Interviewer: The target is CtsR, a transcriptional regulator from Staphylococcus: MMHNMSDIIEQYIKQLFEEAEADVVEIQRANIAERFDCVPSQLNYVIKTRFTNEHGYEIESKRGGGGYIRITKIETKDHANYIKHLMSLIGTSLSQQQAYYIIDGLLENGLISEREAKMIAAVVDRETLKMDVAARDIIRANILKRLLPVINYY

The starting design is a 94-residue minibinder: SKEAREAKKKALNEMLELGKALYALLHIFGTDEEEEDMKEIESKIPDLDKGKITLEQLLEFVREKYAKRENYSEPMQEVLKKIIEALEEAIKKQ

Computed backbone of the complex, before any changes:
Amino acid sequence: MMHNMSDIIEQYIKQLFEEAEADVVEIQRANIAERFDCVPSQLNYVIKTRFTNEHGYEIESKRGGGGYIRITKIETKDHANYIKHLMSLIGTSLSQQQAYYIIDGLLENGLISEREAKMIAAVVDRETLKMDVAARDIIRANILKRLLPVINYY
Amino acid sequence: SKEAREAKKKALNEMLELGKALYALLHIFGTDEEEEDMKEIESKIPDLDKGKITLEQLLEFVREKYAKRENYSEPMQEVLKKIIEALEEAIKKQ
Repeated sequence: MMHNMSDIIEQYIKQLFEEAEADVVEIQRANIAERFDCVPSQLNYVIKTRFTNEHGYEIESKRGGGGYIRITKIETKDHANYIKHLMSLIGTSLSQQQAYYIIDGLLENGLISEREAKMIAAVVDRETLKMDVAARDIIRANILKRLLPVINYY
Repeated sequence: SKEAREAKKKALNEMLELGKALYALLHIFGTDEEEEDMKEIESKIPDLDKGKITLEQLLEFVREKYAKRENYSEPMQEVLKKIIEALEEAIKKQ
């Protein structure tokens, strides 16, 4: 697999968790920019795509050049804990984008297979739920709220 | 100029937002080709910001990918088209 800058930054941050044996990592934006000679928005992109709430991370950030990003990792190898976390993220409605991030998080954390991820994504897709946006977002939330406990149980 | 610099930064931000919207979808449904091609486009963002490539060079690169759009899903085709439009707008203000 070809490693682009986003992949390299992702791996560095994941290694910080492993080396510290900690649930919390604090990253200064200036240190990342200097270390990787990257644009400021590249770090934000990596955080917003690879370290999302749906993947099992909680992000606290402070703006500015002296700002930081604090990443708290939820133990995702404890599948019951991770499922509880995902359940807390789902409200009364759920967008397709957020649903795909939940499915991707389940896949990356080993709770579902690639085939299961594709099946679930197809079920919640807007082309499957052919109704107005508000109604399908409510139904999509209900589908995932019913599905997540089943994944945890079996 | 200030206007050109701002147009370039706007195009970069739009590309990143479009990539964000597509990321999980491609990770789940994406073919190896789709994922690889989006990663190649993503890798050009630092090069553009550092001035190692021009907006015109990046536009040509994305257009070459878009010319093969029949190999991609509709969401990826739409994202590539919007990236092209953002780059064309930035070049216009250069």

Where do they meet?

Designer: Binder helix 1 runs past target Tyr45, Thr49, Tyr100 and Tyr101 to a largely nonpolar patch around Ile103, Ala117 and Ala121. Helix 2 faces target Asn4, Asp7 and the loop carrying Asp37 and Val39. All structures and effects here are computational predictions for the interface, not measurements.

Interviewer: What does L25Y do in the binder?

Designer: It is expected to enhance affinity greatly, and this mutant becomes the parent, the design that further changes build on. Both side chains rest against target Tyr100 from helix 1. The broader ring may cover it better, though the contacts alone don't explain so large a gain.

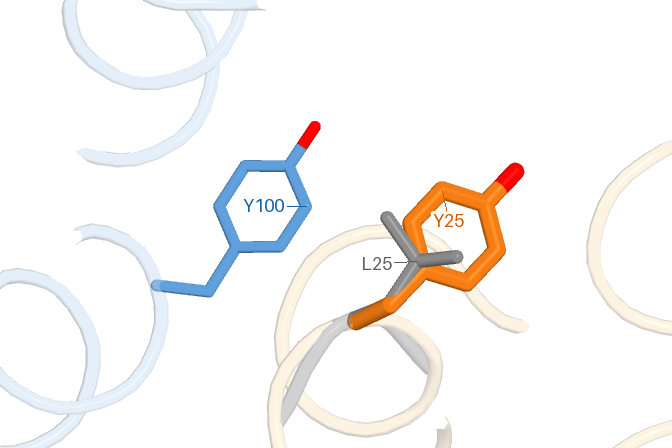
L25Y beside target Tyr100, with the old side chain gray, the new one orange and the target residue blue. These views use one predicted model apiece and draw its polar contacts as dashes; the text goes by what most predictions agree on, which may be fewer bonds.

Interviewer: And K20A/I28F/F29W?

Designer: Predicted binding is greatly reduced, so the parent stays. Ala20 trades target Thr49 and Tyr101 for Tyr45. Phe28 and Trp29 still reach the nonpolar patch, but binder Tyr23 loses target Tyr101. The added bulk may displace helix 1, although no single change can be blamed.

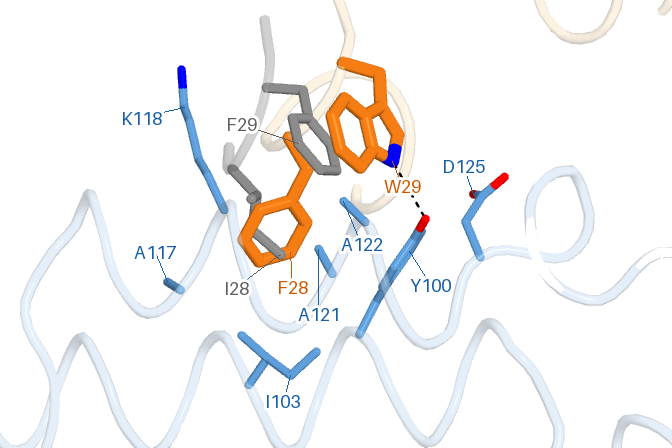
I28F and F29W with target Tyr100, Ile103, Ala117 and Ala121.

Interviewer: What about A24M?

Designer: This mutant is predicted to bind far more weakly. Binder Ala24 nestles against target Tyr100 and Tyr101, and with methionine the binder has no reliable placement. There is probably little room beyond a methyl group.

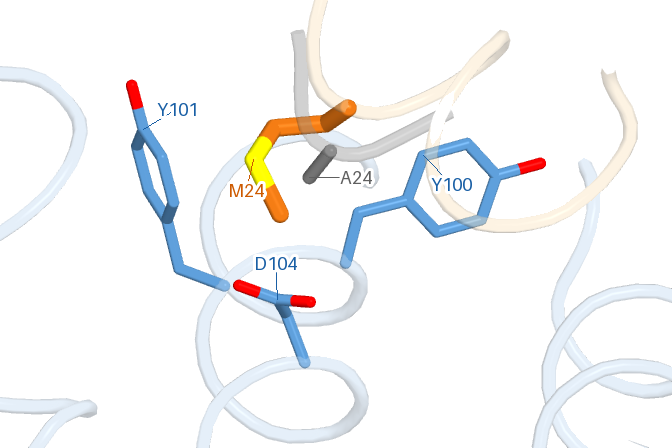
A24M with target Tyr100, Tyr101 and Asp104.

Interviewer: How does Y25M/E36V/D49N fare?

Designer: Predicted binding is essentially unchanged, and the parent stays. Met25 keeps the contact with target Tyr100, so a ring may not be essential there. On helix 2, Val36 only grazes the target, while Asn49 touches target Ser41 without the aspartate's hydrogen bond. The binder shifts, and its Lys20 and Tyr23 swap old contacts for new ones, perhaps evening things out.

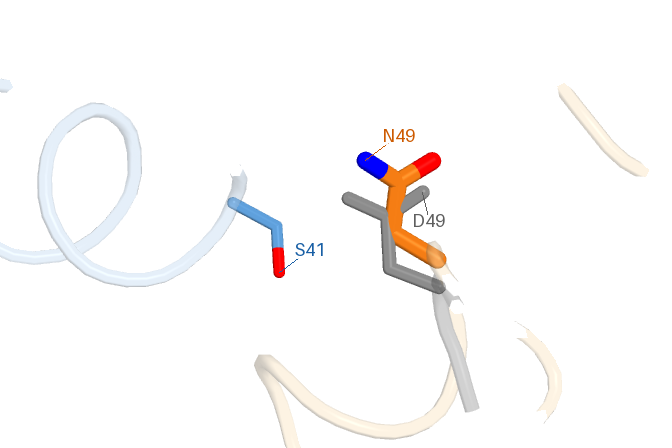
D49N near target Ser41, with the old binder laid onto the new pose.

Interviewer: What happens with K20Q/I28T/E42V?

Designer: The predicted effect is strongly negative. In the parent, Lys20 meets target Thr49 and Tyr101, Ile28 sits in the nonpolar patch, and Glu42 hydrogen-bonds to target Asn4 and Tyr45. The mutant cannot be placed with confidence, and the three effects can't be separated.

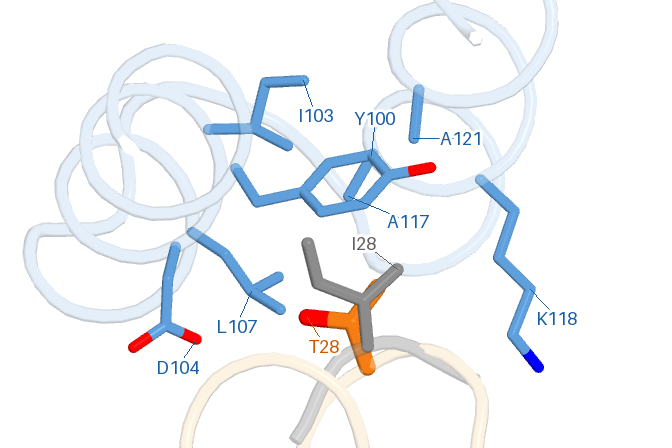
I28T laid onto the parent's pose, with target Tyr100, Ile103, Ala117 and Lys118.

Interviewer: And Y23L?

Designer: It is expected to reduce affinity sharply. Binder Tyr23 lies against target Thr49, Arg50 and Tyr101 and hydrogen-bonds to Arg50, whereas leucine yields no dependable complex. This partly polar surface seems to suit a flat ring with a polar tip.

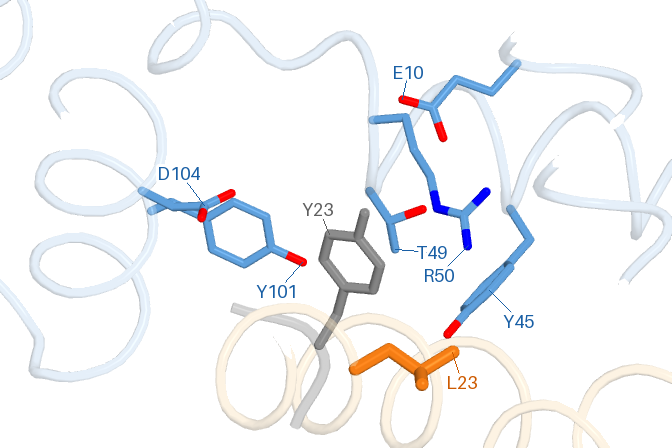
Y23L laid onto the parent's pose, with target Thr49, Arg50 and Tyr101.

Interviewer: What does K20E do?

Designer: Predicted binding is improved, making this the new parent. Like the lysine, Glu20 touches target Thr49 and hydrogen-bonds through its backbone to Tyr101, but it also meets target Lys48. A negative charge probably suits that neighbor better than a positive one, though no salt bridge appears in this model.

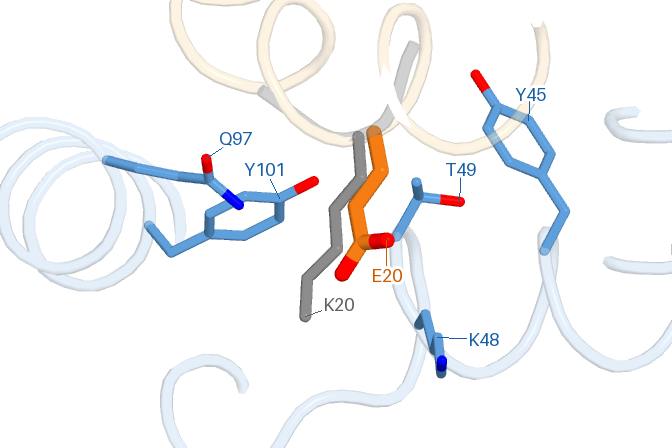
K20E with target Lys48, Thr49 and Tyr101.

Interviewer: How about I28R?

Designer: Much weaker binding is predicted. Binder Ile28 fits among target Tyr100, Ile103, Ala117 and Lys118, and arginine leaves no convincing arrangement. Burying a long, positive side chain in a greasy patch beside a lysine is likely costly.

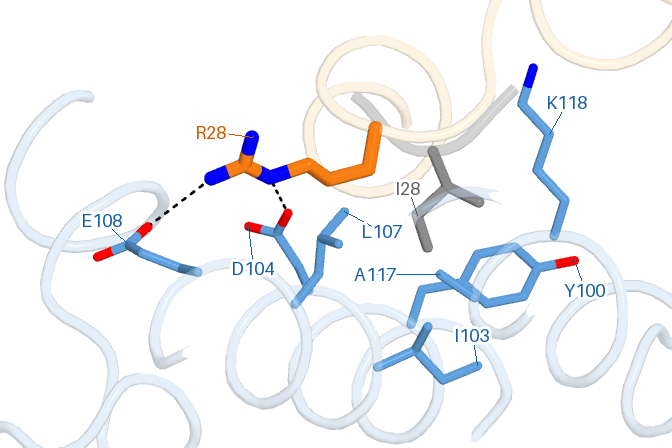
I28R with target Tyr100, Ile103, Ala117 and Lys118.

Interviewer: And E35K/S43D/D49F?

Designer: This mutant is predicted to bind more tightly, and all three helix 2 changes carry forward. Position 35 has no lasting target contact either way. Unlike the serine, Asp43 hydrogen-bonds to target Asn4 and the backbone of Met5. Phe49 gives target Val39 a nonpolar partner in place of a charged one. Either could help, but neither is isolated here.

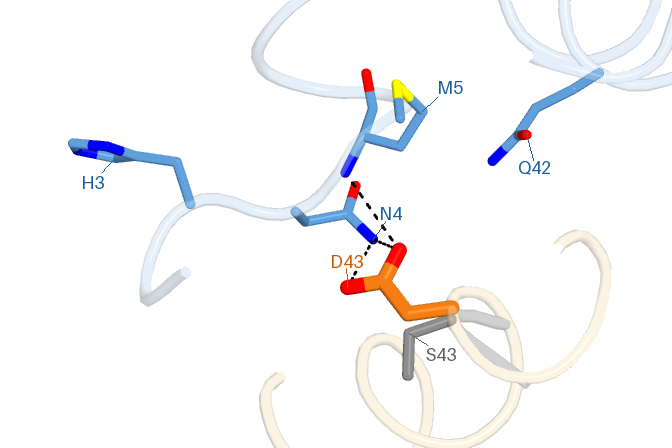
S43D with target His3, Asn4, Met5 and Gln42.

Interviewer: What comes of P46F?

Designer: The predicted effect is positive, and Phe46 joins the parent. Proline only brushes target Gln42, while phenylalanine spreads across Val39, Ser41, Gln42 and Tyr45. The ring probably fills unused space, and removing proline may also steady helix 2.

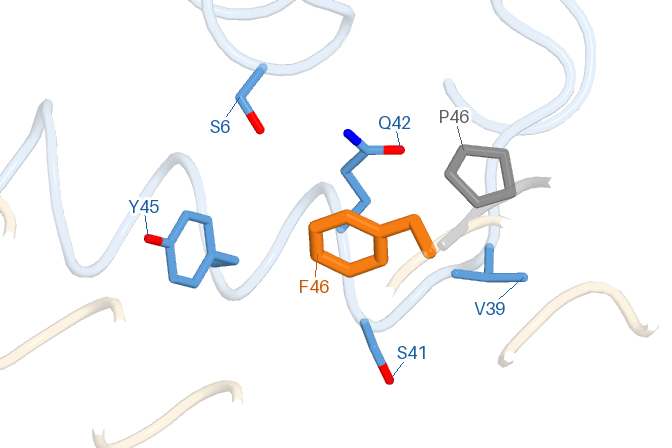
P46F with target Val39, Ser41, Gln42 and Tyr45.

Interviewer: And H27N?

Designer: Predicted binding is about the same, so His27 stays. Both side chains hydrogen-bond from helix 1 to target Asp104, suggesting that either donor serves.

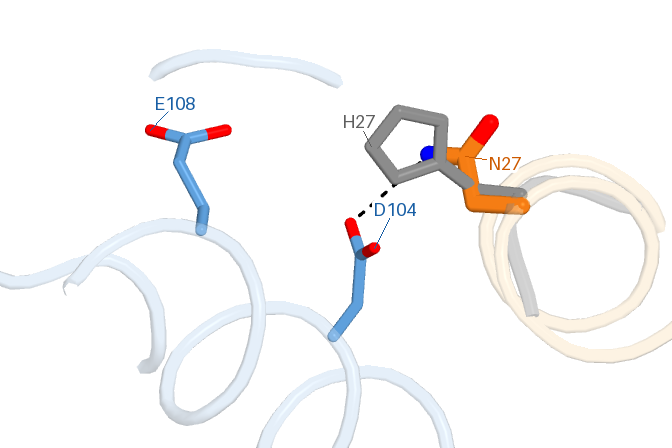
H27N with target Asp104 and Glu108.

Interviewer: What about G19N/F29Y/D43S?

Designer: The predicted effect is neutral, and the parent is kept. Asn19 touches target Tyr45, where glycine makes a backbone hydrogen bond. Tyr29 adds hydrogen bonds to target Asp125 and the backbone of Ala122, while Ser43 nearly lets go of target Asn4. Gains and losses may cancel.

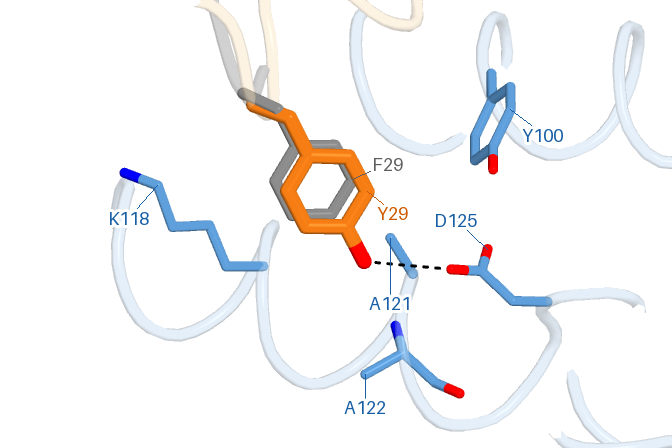
F29Y with target Lys118, Ala121, Ala122 and Asp125.

Interviewer: How does I28W do?

Designer: It is expected to reduce affinity greatly. Tryptophan keeps the isoleucine's partners and adds target Asp104, Leu107 and Ala121. However, binder Leu16 loses target Tyr45, and binder Glu20 and Tyr23 lose their hold on target Tyr101. The large ring may lever the rest of helix 1 out of position.

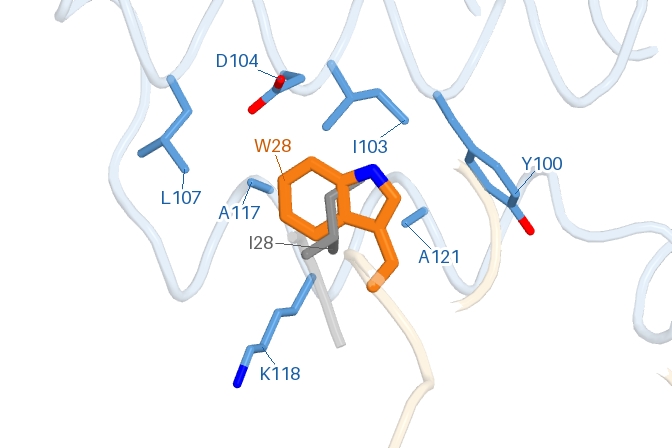
I28W with target Tyr100, Ile103, Asp104, Leu107 and Ala121.

Interviewer: And E36D?

Designer: Expected affinity is much the same, so Glu36 remains. Both acids touch target Met2, and aspartate adds a hydrogen bond to its backbone. A bond to a presumably flexible chain end may be worth little.

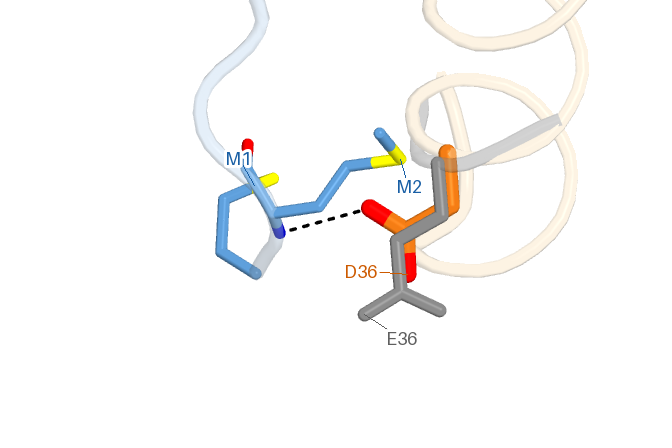
E36D with target Met1 and Met2.

Interviewer: What does Y23W/F29D/D43W do?

Designer: This mutant is predicted to bind much more weakly, and its position on the target is uncertain. Trp23 may crowd target Thr49, Arg50 and Tyr101, Asp29 removes a ring from target Lys118 and Ala121, and Trp43 brings bulk beside target Asn4. Any of these could contribute.

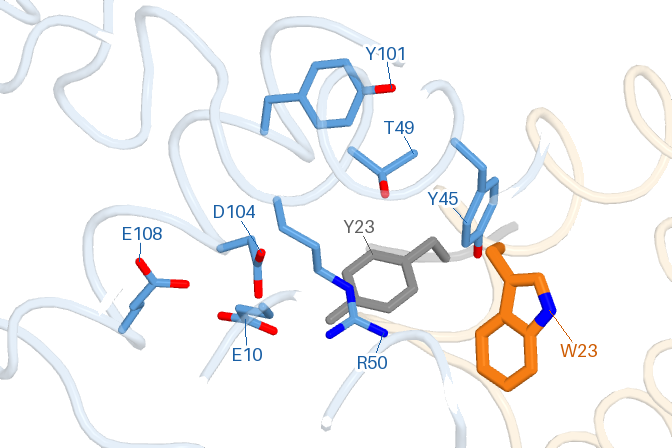
Y23W laid onto the target surface around Thr49, Arg50 and Tyr101.

Interviewer: And Y23D?

Designer: Predicted binding is reduced. The short aspartate hardly reaches target Thr49, Arg50 and Tyr101, which the tyrosine covers, so lost packing is the likely cause. The penalty is milder than leucine's on an earlier parent, perhaps because an acid is tolerated near Arg50.

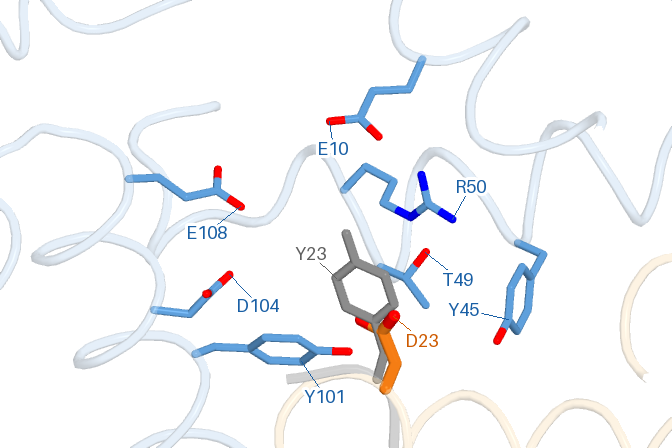
Y23D with target Tyr45, Thr49, Arg50 and Tyr101.

Interviewer: Which design comes out best?

Designer: The one carrying K20E/L25Y/E35K/S43D/P46F/D49F, which has a confidently modelled interface and is predicted to bind far more tightly than the start: SKEAREAKKKALNEMLELGEALYAYLHIFGTDEEKEDMKEIEDKIFDLFKGKITLEQLLEFVREKYAKRENYSEPMQEVLKKIIEALEEAIKKQ

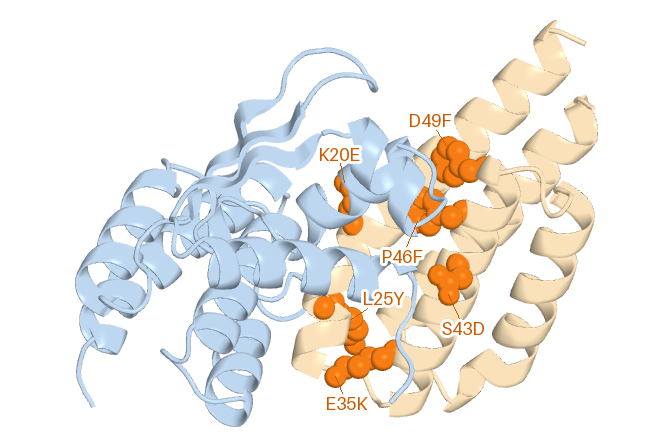
The final complex, with the target pale blue, the binder pale orange and side chains that differ from the start as orange spheres.

Interviewer: So what does this target want from a binder?

Designer: On helix 1, the predictions favor a close fit around target Tyr100 and Tyr101: tyrosine at binder position 23, a small alanine at 24, tyrosine over leucine at 25, and a medium nonpolar side chain, isoleucine, at 28. They also favor glutamate over lysine at 20, near target Lys48. Histidine or asparagine can serve at 27, and a ring at 29 covers target Lys118 and Ala121.

On helix 2, they favor phenylalanine at 46, and possibly at 49, against target Val39 and Ser41. Binder Lys39, Glu42 and Asp43 supply polar partners around target Asn4 and Asp7.

The predictions argue against bulk at 24, a positive charge or a large ring at 28, and replacing Tyr23. Extra contacts at one position are not expected to help if they cost the fit along the rest of the helix.